Side-chain swaps in a minibinder against a ribose-phosphate pyrophosphokinase family protein

Target sequence: MIKYKIEDMTTNVTVTTRKGGEVNVDINVGSQLPYLRHGMQVLVMAHLNTPEMQVALSHVMDALRYQFPGANFVLEMDYVPYGRQDRRCNAGEALGIKVFGAYINAMDFDAVMISDPHSDVTGACIERVEIIDQVDIFGKVHNFGAGWYIVAPDMGAKKKAEKFARETCAFGVITCYKERDMHTGEITSQGIIGAENVPKGAKLFVLDDICDGGRTFVGVRELLEQLEPETVELAVTHGIFSYGTHVVAKVFDRVYTTASWNPELKSEGNIEVVPL

Starting binder: MSSFFRRLAPFYLYRLERIARRSGSSDARRLLEKKYSGSPIARLAIRRFGSLDAFLRFAERLLEN

In silico complex, binder last:
Amino acid sequence: MIKYKIEDMTTNVTVTTRKGGEVNVDINVGSQLPYLRHGMQVLVMAHLNTPEMQVALSHVMDALRYQFPGANFVLEMDYVPYGRQDRRCNAGEALGIKVFGAYINAMDFDAVMISDPHSDVTGACIERVEIIDQVDIFGKVHNFGAGWYIVAPDMGAKKKAEKFARETCAFGVITCYKERDMHTGEITSQGIIGAENVPKGAKLFVLDDICDGGRTFVGVRELLEQLEPETVELAVTHGIFSYGTHVVAKVFDRVYTTASWNPELKSEGNIEVVPL
Amino acid sequence: MSSFFRRLAPFYLYRLERIARRSGSSDARRLLEKKYSGSPIARLAIRRFGSLDAFLRFAERLLEN
């Protein structure tokens, strides 16, 4: 989905793909648009969750710049595709975030708004980036100073969890870990760093950027049971939910997410979609 | 008035609130400006409103209504 907003008017872009694979866009300008003054501000809102939408964005920008020469353009992307492709694991692999960042930078936005990027590499690859972080998104869902501990699901999530806890005045941070044998895939050790500081009956808030299949979070929830918590909640900024929302919904007391990846995602049951 | 300033206003006010909680209300606006005045959106806000503080005052009026 791509749309643009000028002042209080929101216009949906029409994106079609011809049978031959060519993307075609129409920005749906009205007859009154030629009267818009120079130096105006245009917000482009794009969910770049498919290659079709990624290609379409550049076509949209060509059409917008033709109709509104001299305007300032701000992209609201929120979810950044390829954020997890931020290193070369094998010799033949592309550094996908670098390729994507170069593509975005060629469109020459005056600012690019993204939410909770996977790593510092994402922000480094995009020019004129404005980051909306996890605290901006989830910091108001509870009074975290009232008995909440922030849980990093793995060592890689620890830094963000510490920032969240500090800025929300949560009681502390605990960090889950699993170690596996690289040949068998079997768990050789697992545990919770900081568990000794968490009383029985604590409220636990598991925090991460992306939920894809969700199986990792099921394992984290099982591990946290040893703490005999009052409640265990999950917050993930980018809900891909490739195996369905039920994977995490049935094991957590509540799941917070956003519509950053799926603009049609709606709150249902114990899933709460937080507005961006 | 530009839509993306309306879009960002609540986030900047919440950032201000968090800074005030940690550092005291009298320093909060100065510390916010120190942290964010170089951001792409803050530069656009300064151009549109005259200062980041003027943008924050716009944001406050928006949320009152």

Every structure and binding effect described here was predicted by computation, and none was measured.

Versus the starting design, which was the first baseline, the mutant F4I/Y14A was predicted to bind about equally well. In the binder's first helix, F4 had packed against the target's Q41, L43 and V74, and isoleucine kept only V74. Y14 had lain across target V135, D136, G139 and K140, with a hydrogen bond to the G139 backbone, whereas alanine merely grazed K140. Neither ring appeared essential, although a new salt bridge from binder K35 to target E167 may have offset some loss. The baseline stayed.

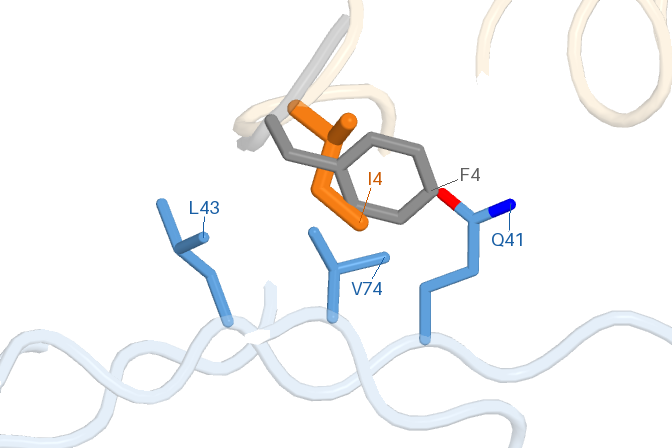
F4I beside target Q41, L43 and V74, with the old side chain gray, the new one orange and target residues blue. Throughout, dashed lines are the polar contacts of just the one model drawn; the description keeps to bonds found in a majority of the models.

F11Y/R21E in the binder was likely on par with the baseline and was not kept. Both swaps lay in the first helix. Tyrosine packed on target I132, D136 and L276 just as phenylalanine had, suggesting room for the hydroxyl. R21 had only brushed target E167 and C169, and glutamate made no lasting contact, so the charge reversal had little to disturb.

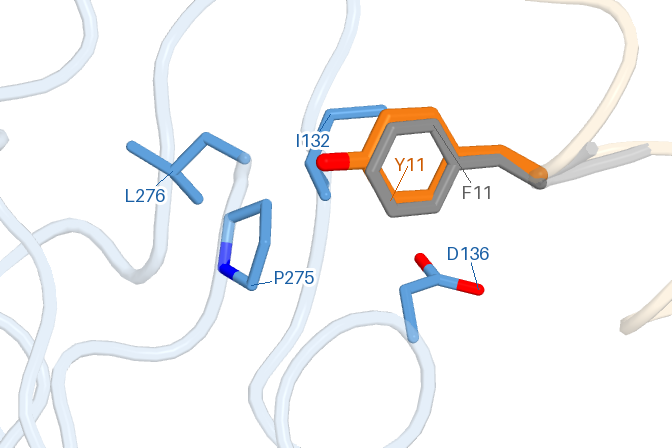
F11Y with target I132, D136, P275 and L276.

The computed call for F4W/Y12H was that binding was sharply down. The mutant could not be placed reliably on the target, so only the old contacts offered clues. Tryptophan may have been too bulky for F4's site at target Q41, L43 and V74, or the shorter histidine may have missed Y12's hydrogen bond to target E130. The mutant was dropped.

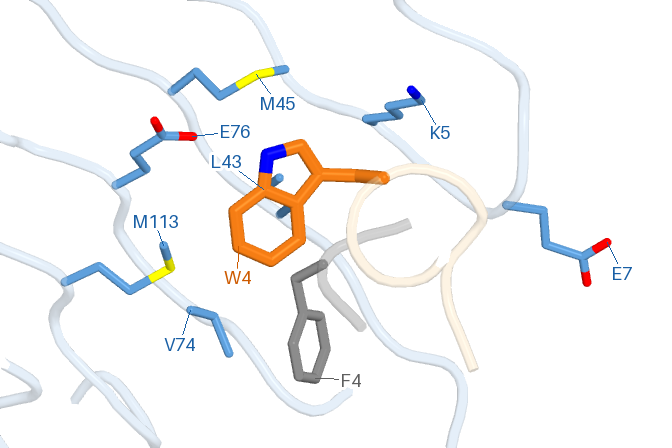
F4W laid onto the baseline pose, near target E7, L43, V74 and M113.

Per the model, Y14W/R15H probably lowered affinity greatly, leaving no dependable pose and the baseline unchanged. Binder R15 had formed salt bridges with target E130 and D136 and a hydrogen bond to the I131 backbone. Histidine is shorter and mostly uncharged, a poor substitute between acidic groups. Since Y14 had tolerated alanine, R15H was the stronger suspect, though tryptophan could have added crowding.

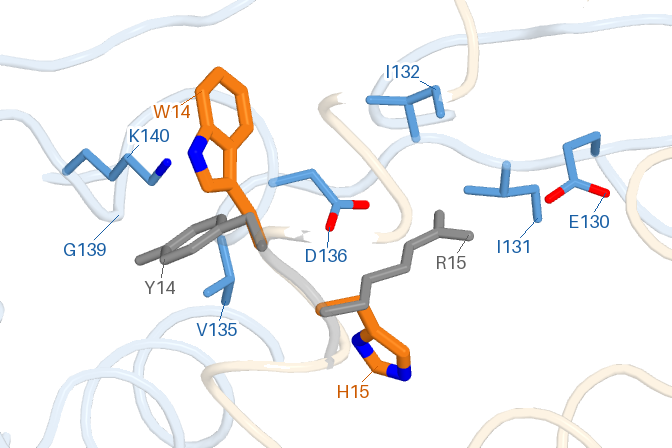
Y14W/R15H laid onto the baseline pose, near target E130, I131, D136 and G139.

Predicted binding after M1K/R18F/I41K was far weaker, with no trustworthy pose, and the mutant was discarded. The terminal M1 had scarcely reached target E7. R18, in the first helix, had packed on target V135 and paired with D136 and E167, charges that phenylalanine cannot balance. I41, in the binder's third helix, had packed on target A111 and E130, where a long lysine might not fit. Either of those last swaps could have caused the loss.

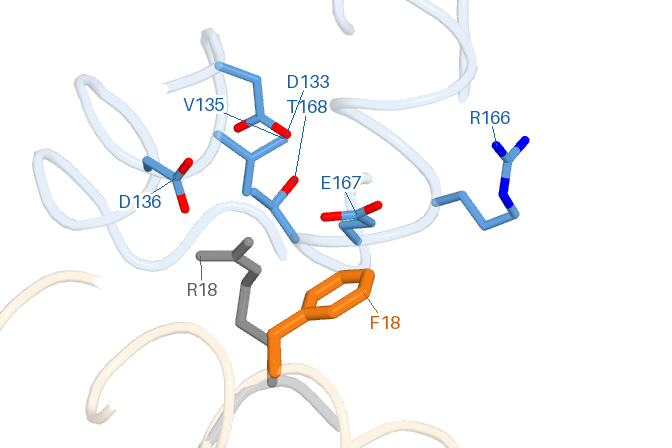
R18F laid onto the baseline pose, near target V135, D136 and E167.

The modelled effect of F4L/I41T on binding was favorable, and this mutant became the baseline. Leucine kept only target V74 from the old F4 contacts. T41 packed on target M113 and E130 and hydrogen-bonded to E130 through both backbone and side chain. Threonine is branched like isoleucine but carries a hydroxyl, which plausibly suited this partly acidic spot, although the swap was never tested alone. Elsewhere, binder S3 gained a hydrogen bond to the target's E7 backbone, while F11 lost target L276 and Y14 lost target V135.

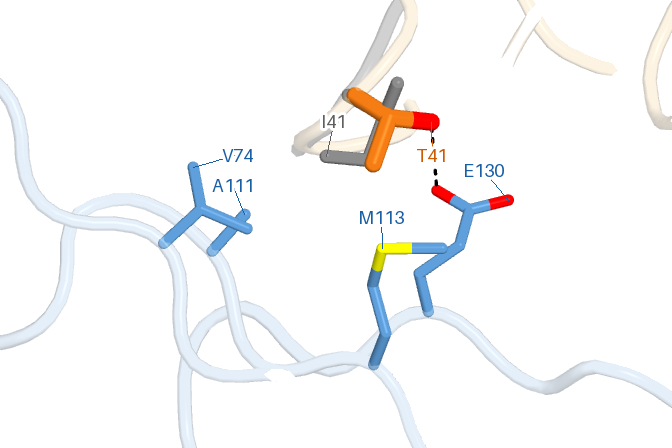
I41T with target V74, A111, M113 and E130.

Versus that baseline, R7K/F11L/R47A was predicted to bind better, and all three swaps were carried forward. In the first helix, K7 preserved arginine's salt bridge to target E76, added packing on E76 and M113, and hydrogen-bonded to the backbone of the target's last residue, L276. L11 touched only D136, where phenylalanine had also covered target E130 and I132. Alanine removed R47's glancing contact from the third helix to target N72. Lysine's richer contacts offered the readiest explanation, but its share could not be separated.

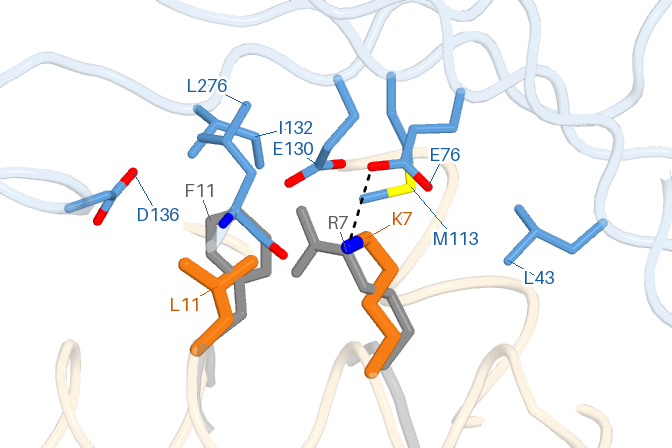
R7K/F11L with target E76, M113, I132, D136 and L276.

M1Q/K7V in the binder likely gave much poorer binding than the baseline, and no reliable pose emerged. M1 had bonded to target E7 through its backbone, which glutamine could in principle also do. Valine, short and uncharged, could replace neither K7's salt bridge to target E76 nor its bond to L276, making it the more probable cause. Neither swap was kept.

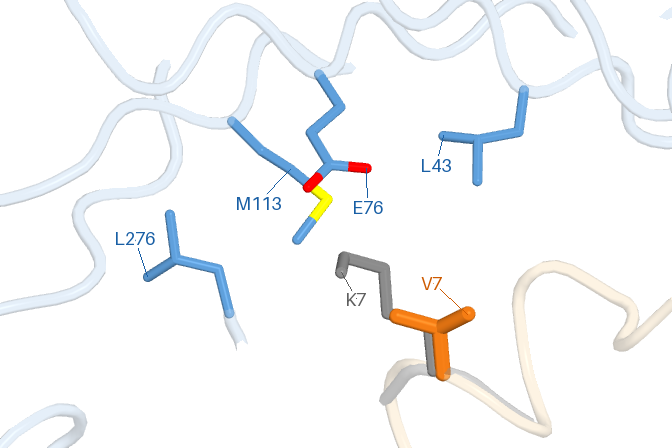
K7V laid onto the baseline pose, near target L43, E76, M113 and L276.

For L11H/R22H, the computed call was that binding was down, so the baseline held. H11 packed on target I132 in place of D136. Farther along the first helix, H22 kept arginine's packing on target E167 and added a hydrogen bond to the R166 backbone. However, binder S3 and Y14 lost hydrogen bonds to the backbones of target E7 and K140, and R18 stopped packing on D136. A small shift of the helix may have cost more than the new bond supplied.

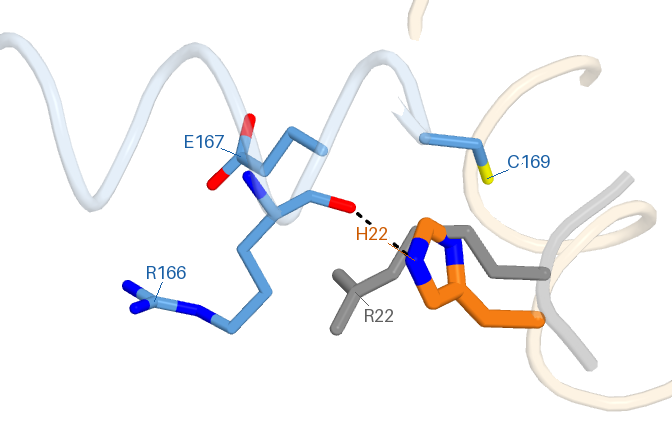
R22H with target R166, E167 and C169.

Per the model, L4V/R6A/K35I probably cut affinity severely; the mutant had no credible pose and was set aside. Valine might have fallen short of target Q41 and V74, on which L4 had packed. R6 had hardly touched target D8. K35, in the binder's second helix, had formed a salt bridge with target E167 despite lying near the like-charged K163, and isoleucine could not maintain that pairing.

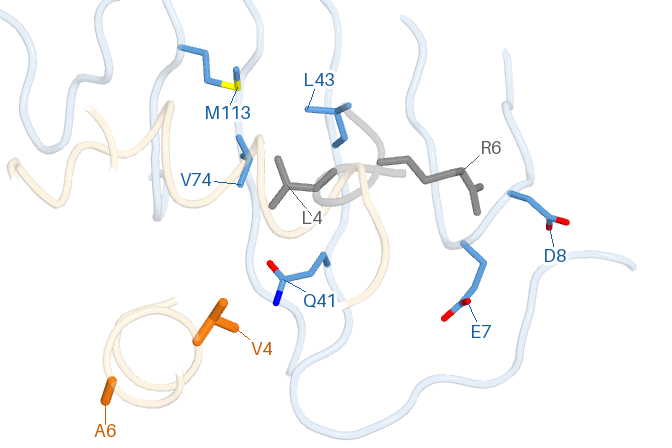
L4V/R6A laid onto the baseline pose, near target D8, Q41 and V74.

Binding after L11Y/K35P was expected to be much weaker, again without a reliable pose, and the baseline remained. L11 had packed on target D136, and tyrosine had been tolerated at this position in the starting design. Suspicion therefore fell more on proline, which removed the charge facing target E167 and can also disrupt a helix.

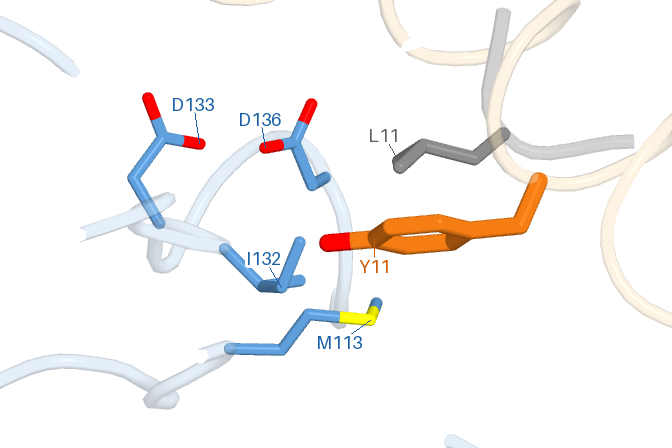
L11Y laid onto the baseline pose, near target M113, I132, D133 and D136.

The predicted effect of M1V/S2D on binding was favorable, making this mutant the new baseline. At the binder's N-terminus, V1 gave up the backbone hydrogen bond to target E7 and only skimmed E7 and D8. D2 packed on target Q41 as serine had. These contacts did not explain the gain. Aspartate often stabilizes the start of a helix, but that remained a guess here.

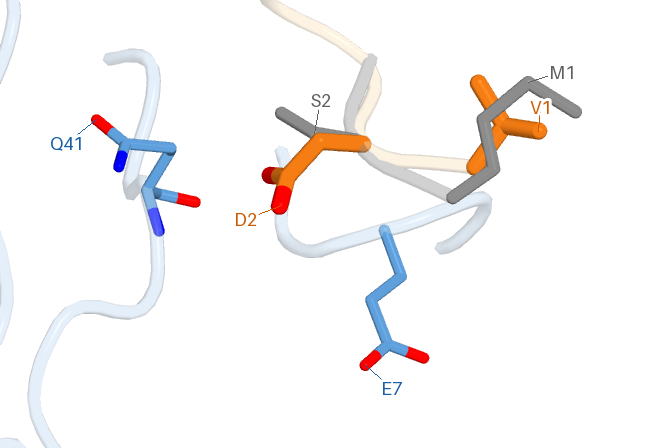
M1V/S2D with target E7 and Q41.

Versus the baseline, R6Y/K35Y was predicted to bind far worse, could not be positioned with confidence, and was rejected. Binder R6 had no persistent target contact to lose, while K35 had still been paired with target E167. The result again pointed to a need for positive charge at binder position 35, though an effect of Y6 could not be excluded.

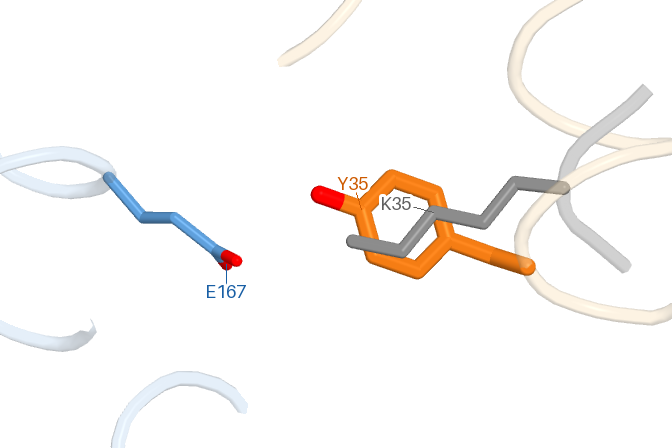
K35Y laid onto the baseline pose, near target E167.

K7R/S39Q/L44I in the binder likely gave poorer binding than the baseline and was not adopted. Arginine kept the salt bridge to target E76 and picked up L43, but lost lysine's contacts with M113 and L276. In the loop before the third helix, S39 had hydrogen-bonded to target E130, whereas the longer glutamine only packed against it. Within that helix, I44 traded leucine's packing on target N72 for faint contacts nearby. Each swap gave something up, so any could have contributed.

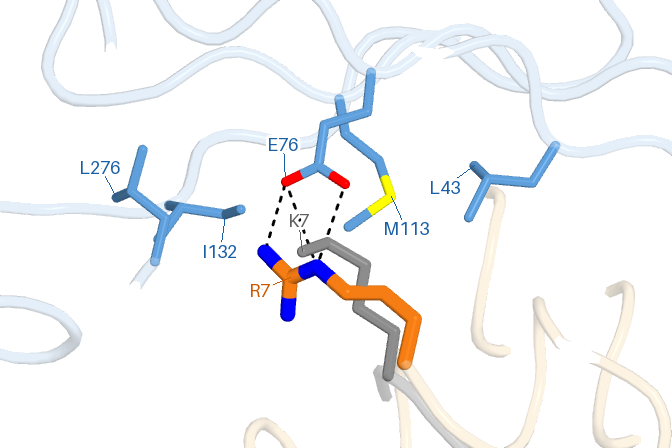
K7R with target L43, E76, M113, I132 and L276.

The computed call for Y14R/R15N/T41D was that binding was steeply down, with no dependable pose, and the baseline stood. Asparagine removed R15's charge from between target E130 and D136, and aspartate put a negative charge where T41 had hydrogen-bonded to E130. Both swaps probably worked against this acidic patch. Arginine in place of Y14 might also have been repelled by target K140.

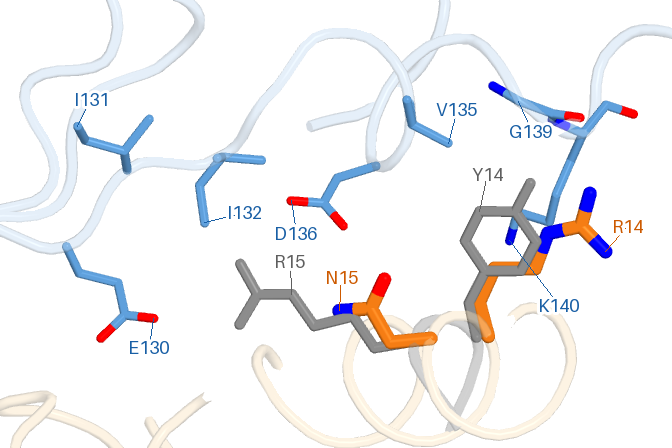
Y14R/R15N laid onto the baseline pose, near target E130, D136 and K140.

Per the model, Y14G/L63R probably left affinity about unchanged, and it was not carried forward. Glycine lost Y14's packing on target D136, G139 and K140 and its hydrogen bonds to their stretch of backbone. Position 63, in the binder's fourth helix, had no steady target contact before or after. Binder R15 gained packing on target D136, while R18 lost its salt bridge to E167. Together with the alanine result, this suggested that Y14 contributed less than its contacts implied.

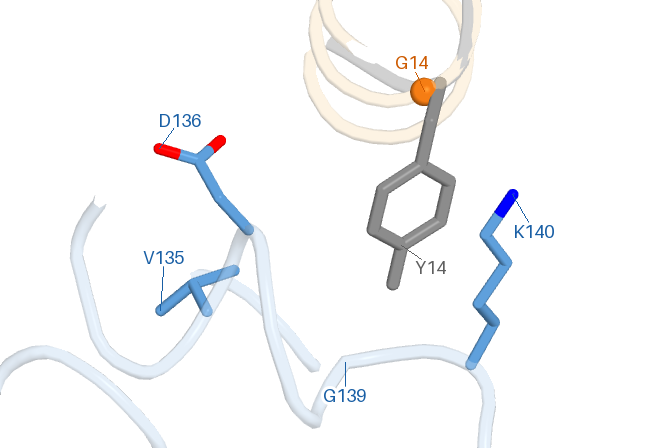
Y14G with target V135, D136, G139 and K140.

Predicted binding after R18Y/K35I was far weaker, with no reliable pose, and the swaps were discarded. Binder R18 had packed on target V135 and D136 and formed salt bridges with D136 and E167, while K35 had also paired with E167. Removing both charges presumably left that acidic surface without adequate partners.

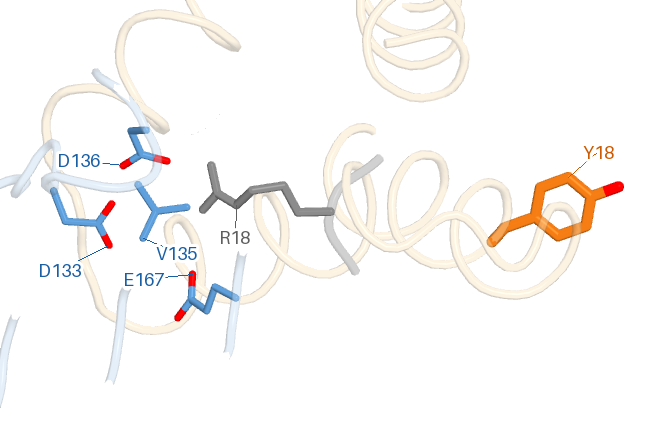
R18Y laid onto the baseline pose, near target D133, V135, D136 and E167.

The best design overall carried M1V/S2D/F4L/R7K/F11L/I41T/R47A. It was predicted to bind far better than the starting design, with a confidently modelled interface.

Final binder: VDSLFRKLAPLYLYRLERIARRSGSSDARRLLEKKYSGSPTARLAIARFGSLDAFLRFAERLLEN

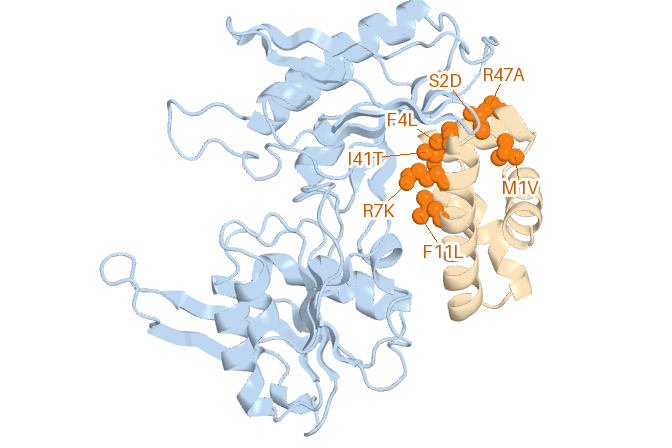
The final complex, with the target pale blue, the binder pale orange and side chains that differ from the start shown as orange spheres.

Overall, the predictions favored a binder that met the target's acidic residues with long, positively charged side chains: K7 for target E76, R15 for E130 and D136, R18 for D136 and E167, and K35 for E167. Every mutant that removed one of those charges fared far worse, though each also carried other swaps. Around target E130, the predictions favored small hydroxyl-bearing residues, the binder's S39 and T41.

Leucine at binder positions 4 and 11 supplied the favored packing, against target Q41 and V74 and against I132 and D136, respectively. Binder L8 on target M113 and P40 on target A111, R128 and V129 also contributed contacts but were never varied. Valine and aspartate were favored together at the N-terminus, while positions 21, 47 and 63 appeared permissive and Y14 could be made small. Beyond losing the key charges, the choices to avoid on this evidence were an acidic residue facing target E130, proline at binder position 35 and, more tentatively, tryptophan or valine at position 4.